Student: The target is a DUF1850 domain-containing protein from Paracoccaceae: MMLCVAVAGAVLAFATDHFTLSWTHSVARTRWNERWEVTETALRLIEAEVQGPGAGMEIPDDALRTTQGWRYTPHIPAQREVVLAASGETPGGWLFCTMEECHELGRQAGPPLRLWVGDSCG

The starting binder is a nanobody, numbered sequentially along its chain: EVQLLESGGGLVQPGGSLRLSCAASGFTFGNSAMSWVRQAPGKGPEWVSGIQAGGGTAYYARSVEGRFTISRDNSKNTLYLQMNSLRAEDTAVYYCAKVPLGNFDDVDVDSFHRGQGTLVTVSS

In silico complex, binder last:
């Protein structure tokens, strides 16, 4: 099984069991990071981090303070597909990383990006 | 004071589409995670979809994945739910909710801010 990433009319394939997504908040300009696990059938969000003091945000009760901000465990069901907005409002787009490589995705406004798990990405 | 006002509900045939809107005021909308929660007649509330603050990642309940799309326009303080391929089981009052960043699938309507709801009826 492969992690598949549809972007700008192309589909990229990665042999990985984890990835991260990072982006800059369009208003607050803080950095956000999500760590995802790739299972045989789904994508699981296992950890999130947000930089800054958290002012104006509802920080979860289980969050841990870090030197850069807050780290917490999101509570959502496993997703068959992760959809990322490419609205042009996210400065620098999305930084997608595996253990081996990083890609900047969705920098320009366009169709949403899609991530999913497949036997092949064709 | 936090205010959320849902709109766009109505009567639609199976297979049809609706777009719900939620106008928000009284808080910094772009800094808040937002969810849609629905409650069918005679049933408990069910989380439908969530979207992270600042145009972040969107998440979906298994029952709507692939059919519904959550989005937000932070410049207009508005949350949206595009509902396609509607089914009879989607009939419910839909609520827009302001939620803590990590608690998207929390359906406890007494513990979060929500609007009055908008009724979606999917029926022949």
């Amino acid at each position: 099984m492969m992690l598949c990433v549809a972007v700008a009319g192309a589909v990229l394939a990665f042999a990985t069991d984890h990835f991260t997504l990072s982006w800059t908040h369009s208003v607050a300009r803080t950095r956000w990071n999500e760590r995802w696990e790739v299972t045989e059938t789904a994508l699981r969000l296992i950890e999130a981090e947000v930089q800054g003091p958290g002012a104006g945000m509802e920080i979860p009760d289980d969050a841990l303070r870090t030197t850069q901000g807050w780290r917490y465990t999101p509570h959502i069901p496993a997703q068959r597909e992760v959809v990322l907005a490419a609205s042009g409002e996210t400065p620098g787009g999305w930084l997608f990383c595996t253990m081996e490589e990083c890609h900047e995705l969705g920098r320009q406004a366009g169709p949403p990006l899609r991530l999913w798990v497949g036997d092949s990405c064709g | 004071e936090v205010q959320l006002l849902e709109s766009g509900g109505g009567l639609v045939q199976p297979g049809g589409s609706l777009r719900l809107s939620c106008a928000a005021s009284g808080f910094t909308f772009g800094n808040s995670a937002m969810s849609w929660v629905r409650q069918a007649p005679g049933k408990g509330p069910e989380w439908v979809s969530g979207i992270q603050a600042g145009g972040g990642t969107a998440y979906y309940a298994r029952s709507v994945e692939g059919r519904f799309t959550i989005s937000r326009d932070n410049s207009k303080n508005t949350l949206y739910l595009q509902m396609n391929s509607l089914r009879a089981e989607d009939t419910a009052v839909y609520y827009c909710a302001k939620v803590p960043l990590g608690n998207f699938d929390d359906v406890d309507v007494d513990s979060f801010h929500r609007g009055q709801g908008t009724l979606v009826t999917v029926s022949s």

How does it sit?

Tutor: Binding has not been measured, so every structure and outcome here is a prediction. CDR1 meets target H25 and M57, CDR2 lies against target W23, W32 and W36, and CDR3 pairs its backbone with target E58 and H75. Framework E65 forms a salt bridge with target R80. This design is our first reference, meaning the best so far.

Student: Binder L101 rests on target W32, M57, P60 and Y72, and G102 makes the backbone bond to target H75. How does L101R/G102K affect binding strength?

Tutor: Predicted strength falls sharply, with no reliable pose. Burying charge or losing glycine's flexibility could be responsible, but the two mutations are not separated.

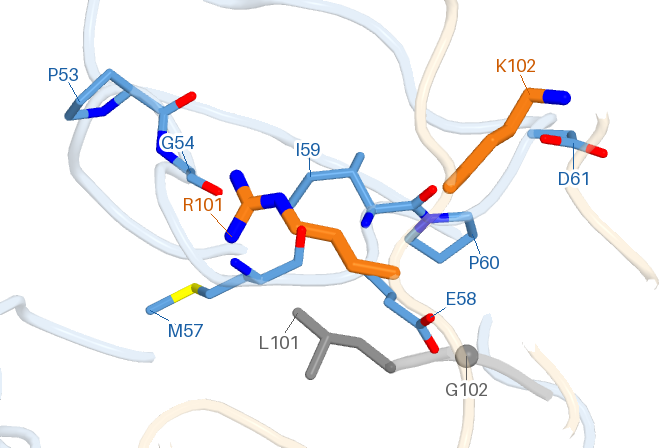
L101R/G102K is overlaid on the reference pose near target M57, E58 and P60, with old side chains gray, new ones orange and target residues blue. In every panel, a dashed line is a polar contact in that particular model; the text counts only contacts that most of the models share.

Student: Binder Y59 hydrogen-bonds to target E34 and touches W36, L45 and I76. Does Y59W give the target a stronger partner?

Tutor: No, a weaker one is predicted, and its placement is uncertain. Tryptophan lacks the hydroxyl and may be too bulky.

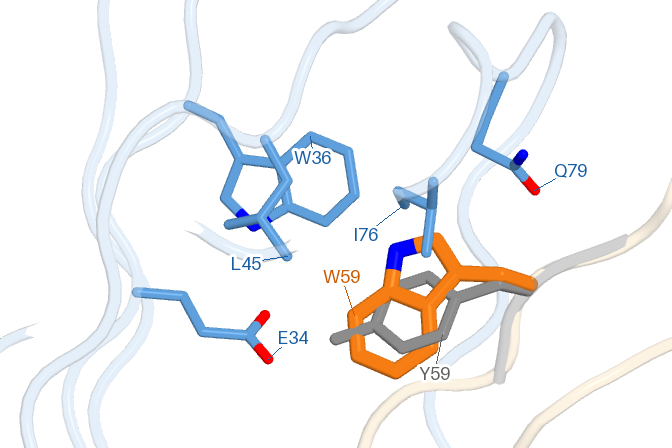
Y59W is overlaid on the reference pose near target E34, W36 and L45.

Student: Binder G54 grazes target W23, H25 and S26. What is the net effect of G54Y?

Tutor: Essentially none is predicted, so the reference stays. Tyrosine meets target H25, W32 and M57, but binder G30 and N31 lose their hydrogen bonds to H25, perhaps cancelling the benefit.

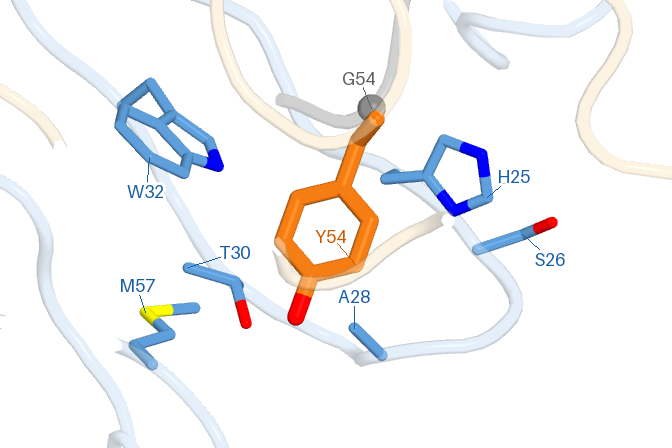
G54Y is shown with target H25, W32 and M57.

Student: Binder T57 hydrogen-bonds to target E34. What does T57I do to the bound state?

Tutor: The modelled bound state is stabilised, and this becomes the reference. Isoleucine nestles among target W23, V82, L84 and W94, while binder G56 gains a backbone bond to target A85. Filling this hydrophobic pocket apparently outweighs the lost polar contact.

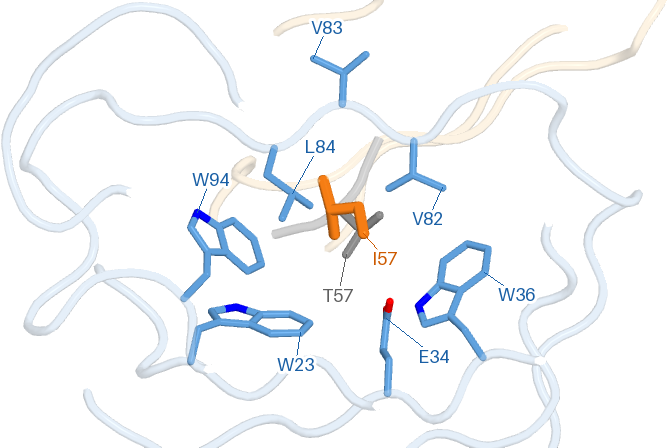
T57I is shown with target W23, V82, L84 and W94.

Student: Binder Q52 leans on target W32, while N103 only brushes target P60 and H75. How does Q52N/N103Y affect binding strength?

Tutor: Computed strength drops steeply, leaving no dependable pose. This round alone cannot assign blame to either mutation.

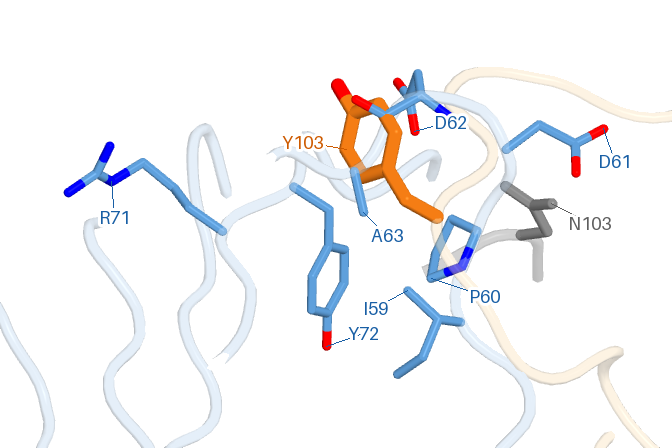
N103Y is overlaid on the reference pose near target P60, D61 and D62.

Student: Binder N31 touches target M57 and bonds to the backbone of target A55. Does N31M/Q52N, again changing the glutamine against target W32, make a stronger partner?

Tutor: No, a weaker one is expected. Methionine reaches target V27, A28, G56 and M57, but N52 only skims target W23. Binder A53 and I57 lose contact with target W32 and W23 respectively, suggesting that CDR2 sits less snugly.

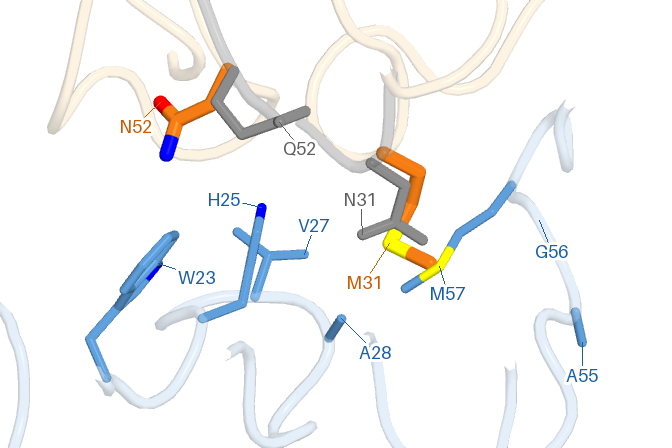
N31M/Q52N is shown with target W23, V27, A28 and M57.

Student: Binder I57 occupies the pocket of target W23, V82, L84 and W94. What is the net effect of I57Y?

Tutor: A large predicted loss in binding, without a trustworthy pose. The pocket probably cannot accommodate a long ring with a polar tip.

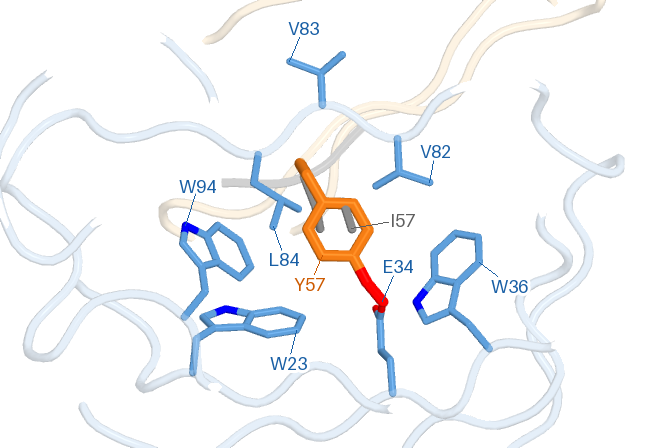
I57Y is shown with target W23, V82, L84 and W94.

Student: Binder G56 pairs its backbone with target A85. How would you characterise the bound state with G56D?

Tutor: It is destabilised in the prediction. Aspartate keeps that bond and adds hydrogen bonds to target W23, T90 and the S26 backbone, while binder G30 loses its bond to target H25. Burying a charge against target W23 and W94 may cost more than the new bonds repay.

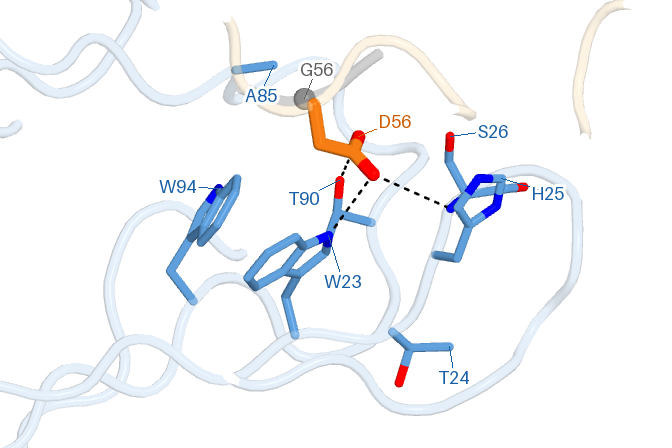
G56D is shown with target W23, S26, A85 and T90.

Student: Binder N31 contacts target A55 and M57. What does N31D do to binding strength?

Tutor: Predicted strength is about the same, so N31 stays. Aspartate rests against target A55 without the hydrogen bond, which suggests that bond matters little.

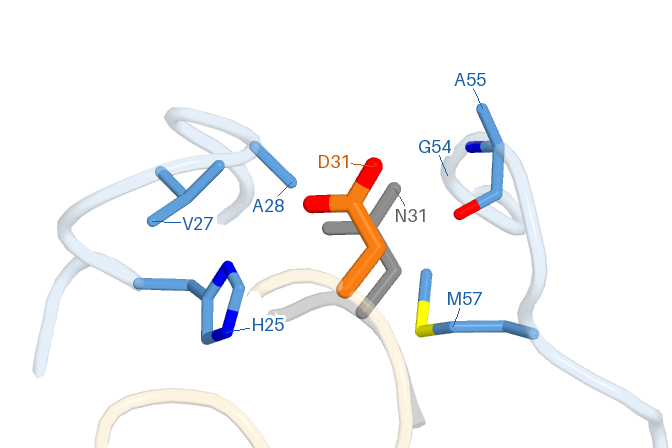
N31D is shown with target A55 and M57.

Student: Does Y59S, removing the binder's ring from beside target E34, W36, L45 and I76, make a stronger partner?

Tutor: No, a far weaker one is predicted, with no settled pose. Serine retains a hydroxyl but is probably too short to reach target E34 or cover the hydrophobic surface.

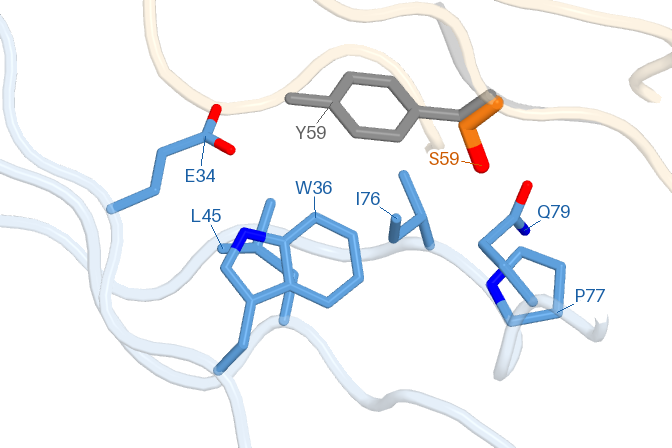
Y59S is overlaid on the reference pose near target E34, W36 and I76.

Student: What is the net effect of Q52N alone, shortening the binder side chain against target W32?

Tutor: A large loss in computed binding, and the pose is unreliable. The amide is retained, so reach seems to matter. This mutation could account for the Q52N/N103Y result, while N31M appears to soften its damage.

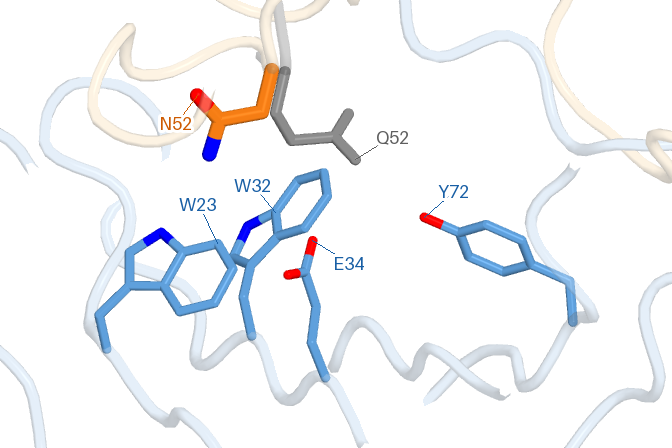
Q52N is overlaid on the reference pose near target W23, W32 and E34.

Student: How does N31Y, replacing the binder's asparagine beside target A55 and M57, affect the bound state?

Tutor: Its predicted stability is essentially unaltered, and the reference stands. Tyrosine spreads over target V27, A28, G56 and M57, a surface that seems to accept bulk without rewarding it here.

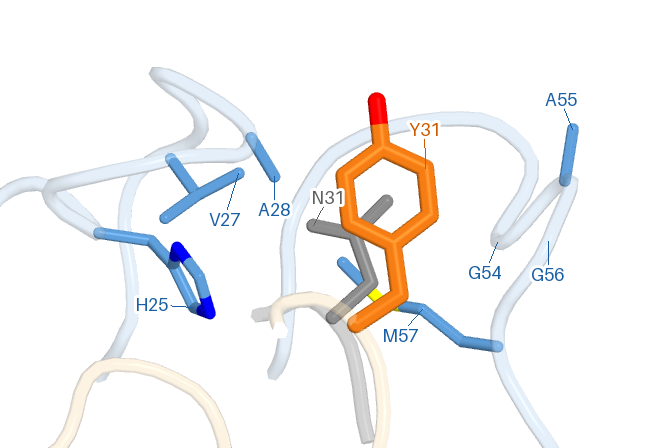
N31Y is shown with target V27, A28, G56 and M57.

Student: Binder Y59 combines a bond to target E34 with packing against W36, L45 and I76. How does Y59I affect binding strength?

Tutor: Expected strength decreases greatly, and no convincing pose emerges. Hydrophobicity alone seems insufficient. Taken with tryptophan and serine, this suggests the site needs both tyrosine's shape and its hydroxyl.

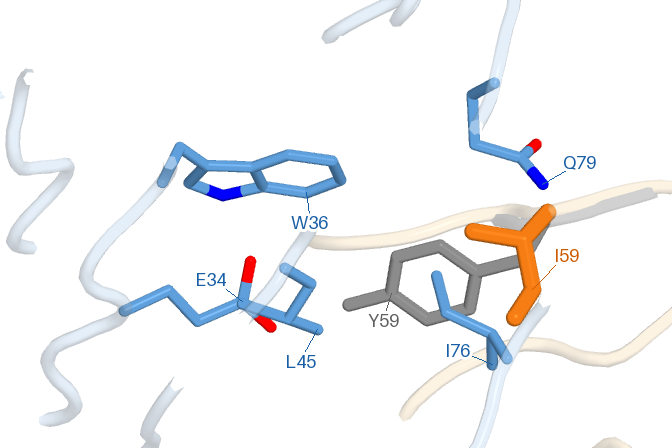
Y59I is overlaid on the reference pose near target E34, L45 and I76.

Student: Binder A53 touches target H25 and W32. Does A53P give the target a stronger partner?

Tutor: Yes, a stronger one is predicted, and it becomes the reference, retaining T57I. Proline keeps both contacts, and binder Q52 gains a hydrogen bond to target E34. The rigid ring may hold CDR2 in a favorable shape.

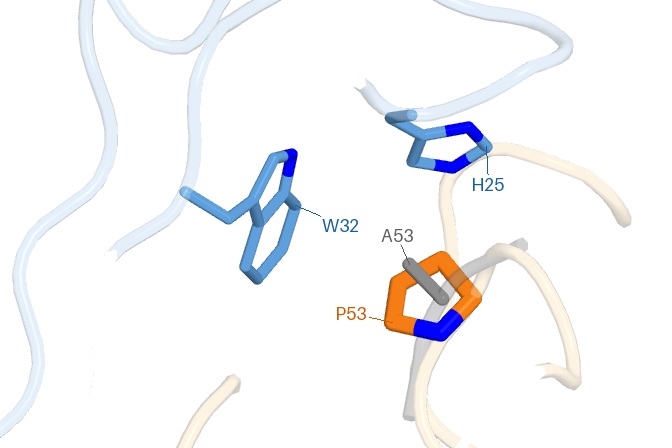
A53P is shown with target H25 and W32.

Student: The backbone of binder G54 now hydrogen-bonds to target H25. What is the net effect of G54K?

Tutor: A large net loss in modelled binding. Lysine lies against H25, but the hydrogen bond disappears, as does binder P53's contact with that histidine. Tyrosine is tolerated in the starting design, so the charge or the altered loop may matter more than size.

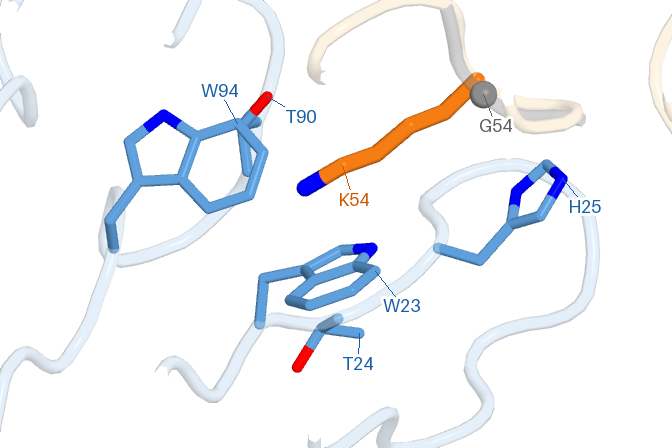
G54K is shown with target W23, H25 and W94.

Student: Binder N103 hardly reaches target P60 and H75, while D105 touches H75 and pairs with its backbone. What does N103R/D105R do to the bound state?

Tutor: The predicted bound state is stabilised, and both mutations join the reference. R103 rests on target P60 and forms salt bridges with D61 and D62, while R105 lies along target H75 and P77. The backbone bonds from binder positions 102 and 105 to H75 are lost. Matching the acidic loop plausibly compensates, though neither arginine is tested alone.

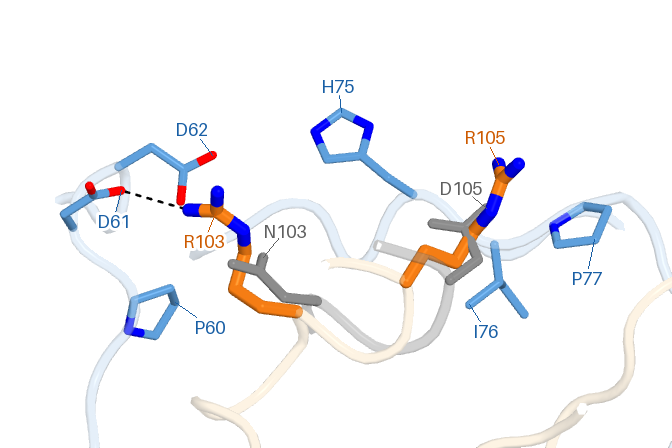
N103R/D105R is shown with target D61, D62, H75 and P77.

Student: Which design is best overall?

Tutor: T57I/A53P/N103R/D105R, which is predicted to bind far better than the start: EVQLLESGGGLVQPGGSLRLSCAASGFTFGNSAMSWVRQAPGKGPEWVSGIQPGGGIAYYARSVEGRFTISRDNSKNTLYLQMNSLRAEDTAVYYCAKVPLGRFRDVDVDSFHRGQGTLVTVSS

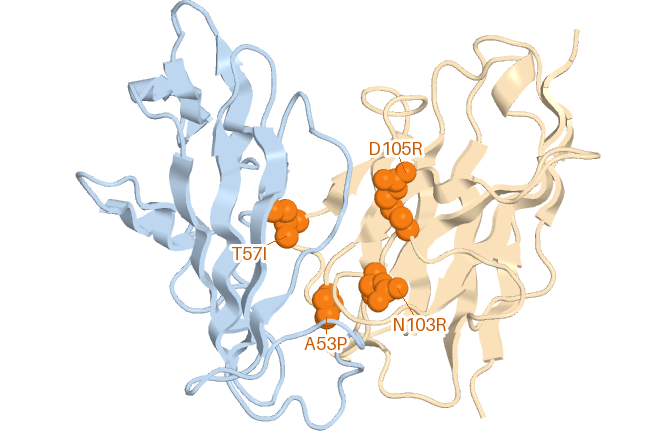
The final complex has the target in pale blue and the binder in pale orange, with side chains that differ from the start as orange spheres.

Student: What does this target want from a binder?

Tutor: The predictions favor a closely fitted CDR2. That means isoleucine at 57 for the hydrophobic pocket, proline at 53 against target W32, and glutamine at 52 and tyrosine at 59 to combine packing with hydrogen bonds to target E34. In CDR3, they favor keeping L101 and G102, with arginines at 103 and 105 together, the former facing target D61 and D62. Binder position 31 is comparatively forgiving.

They disfavor shortening binder Q52, replacing Y59, and introducing tyrosine at 57, lysine at 54, aspartate at 56 or paired positive charges at 101 and 102. Extra contacts appear to help only when a side chain's size and charge suit its surroundings.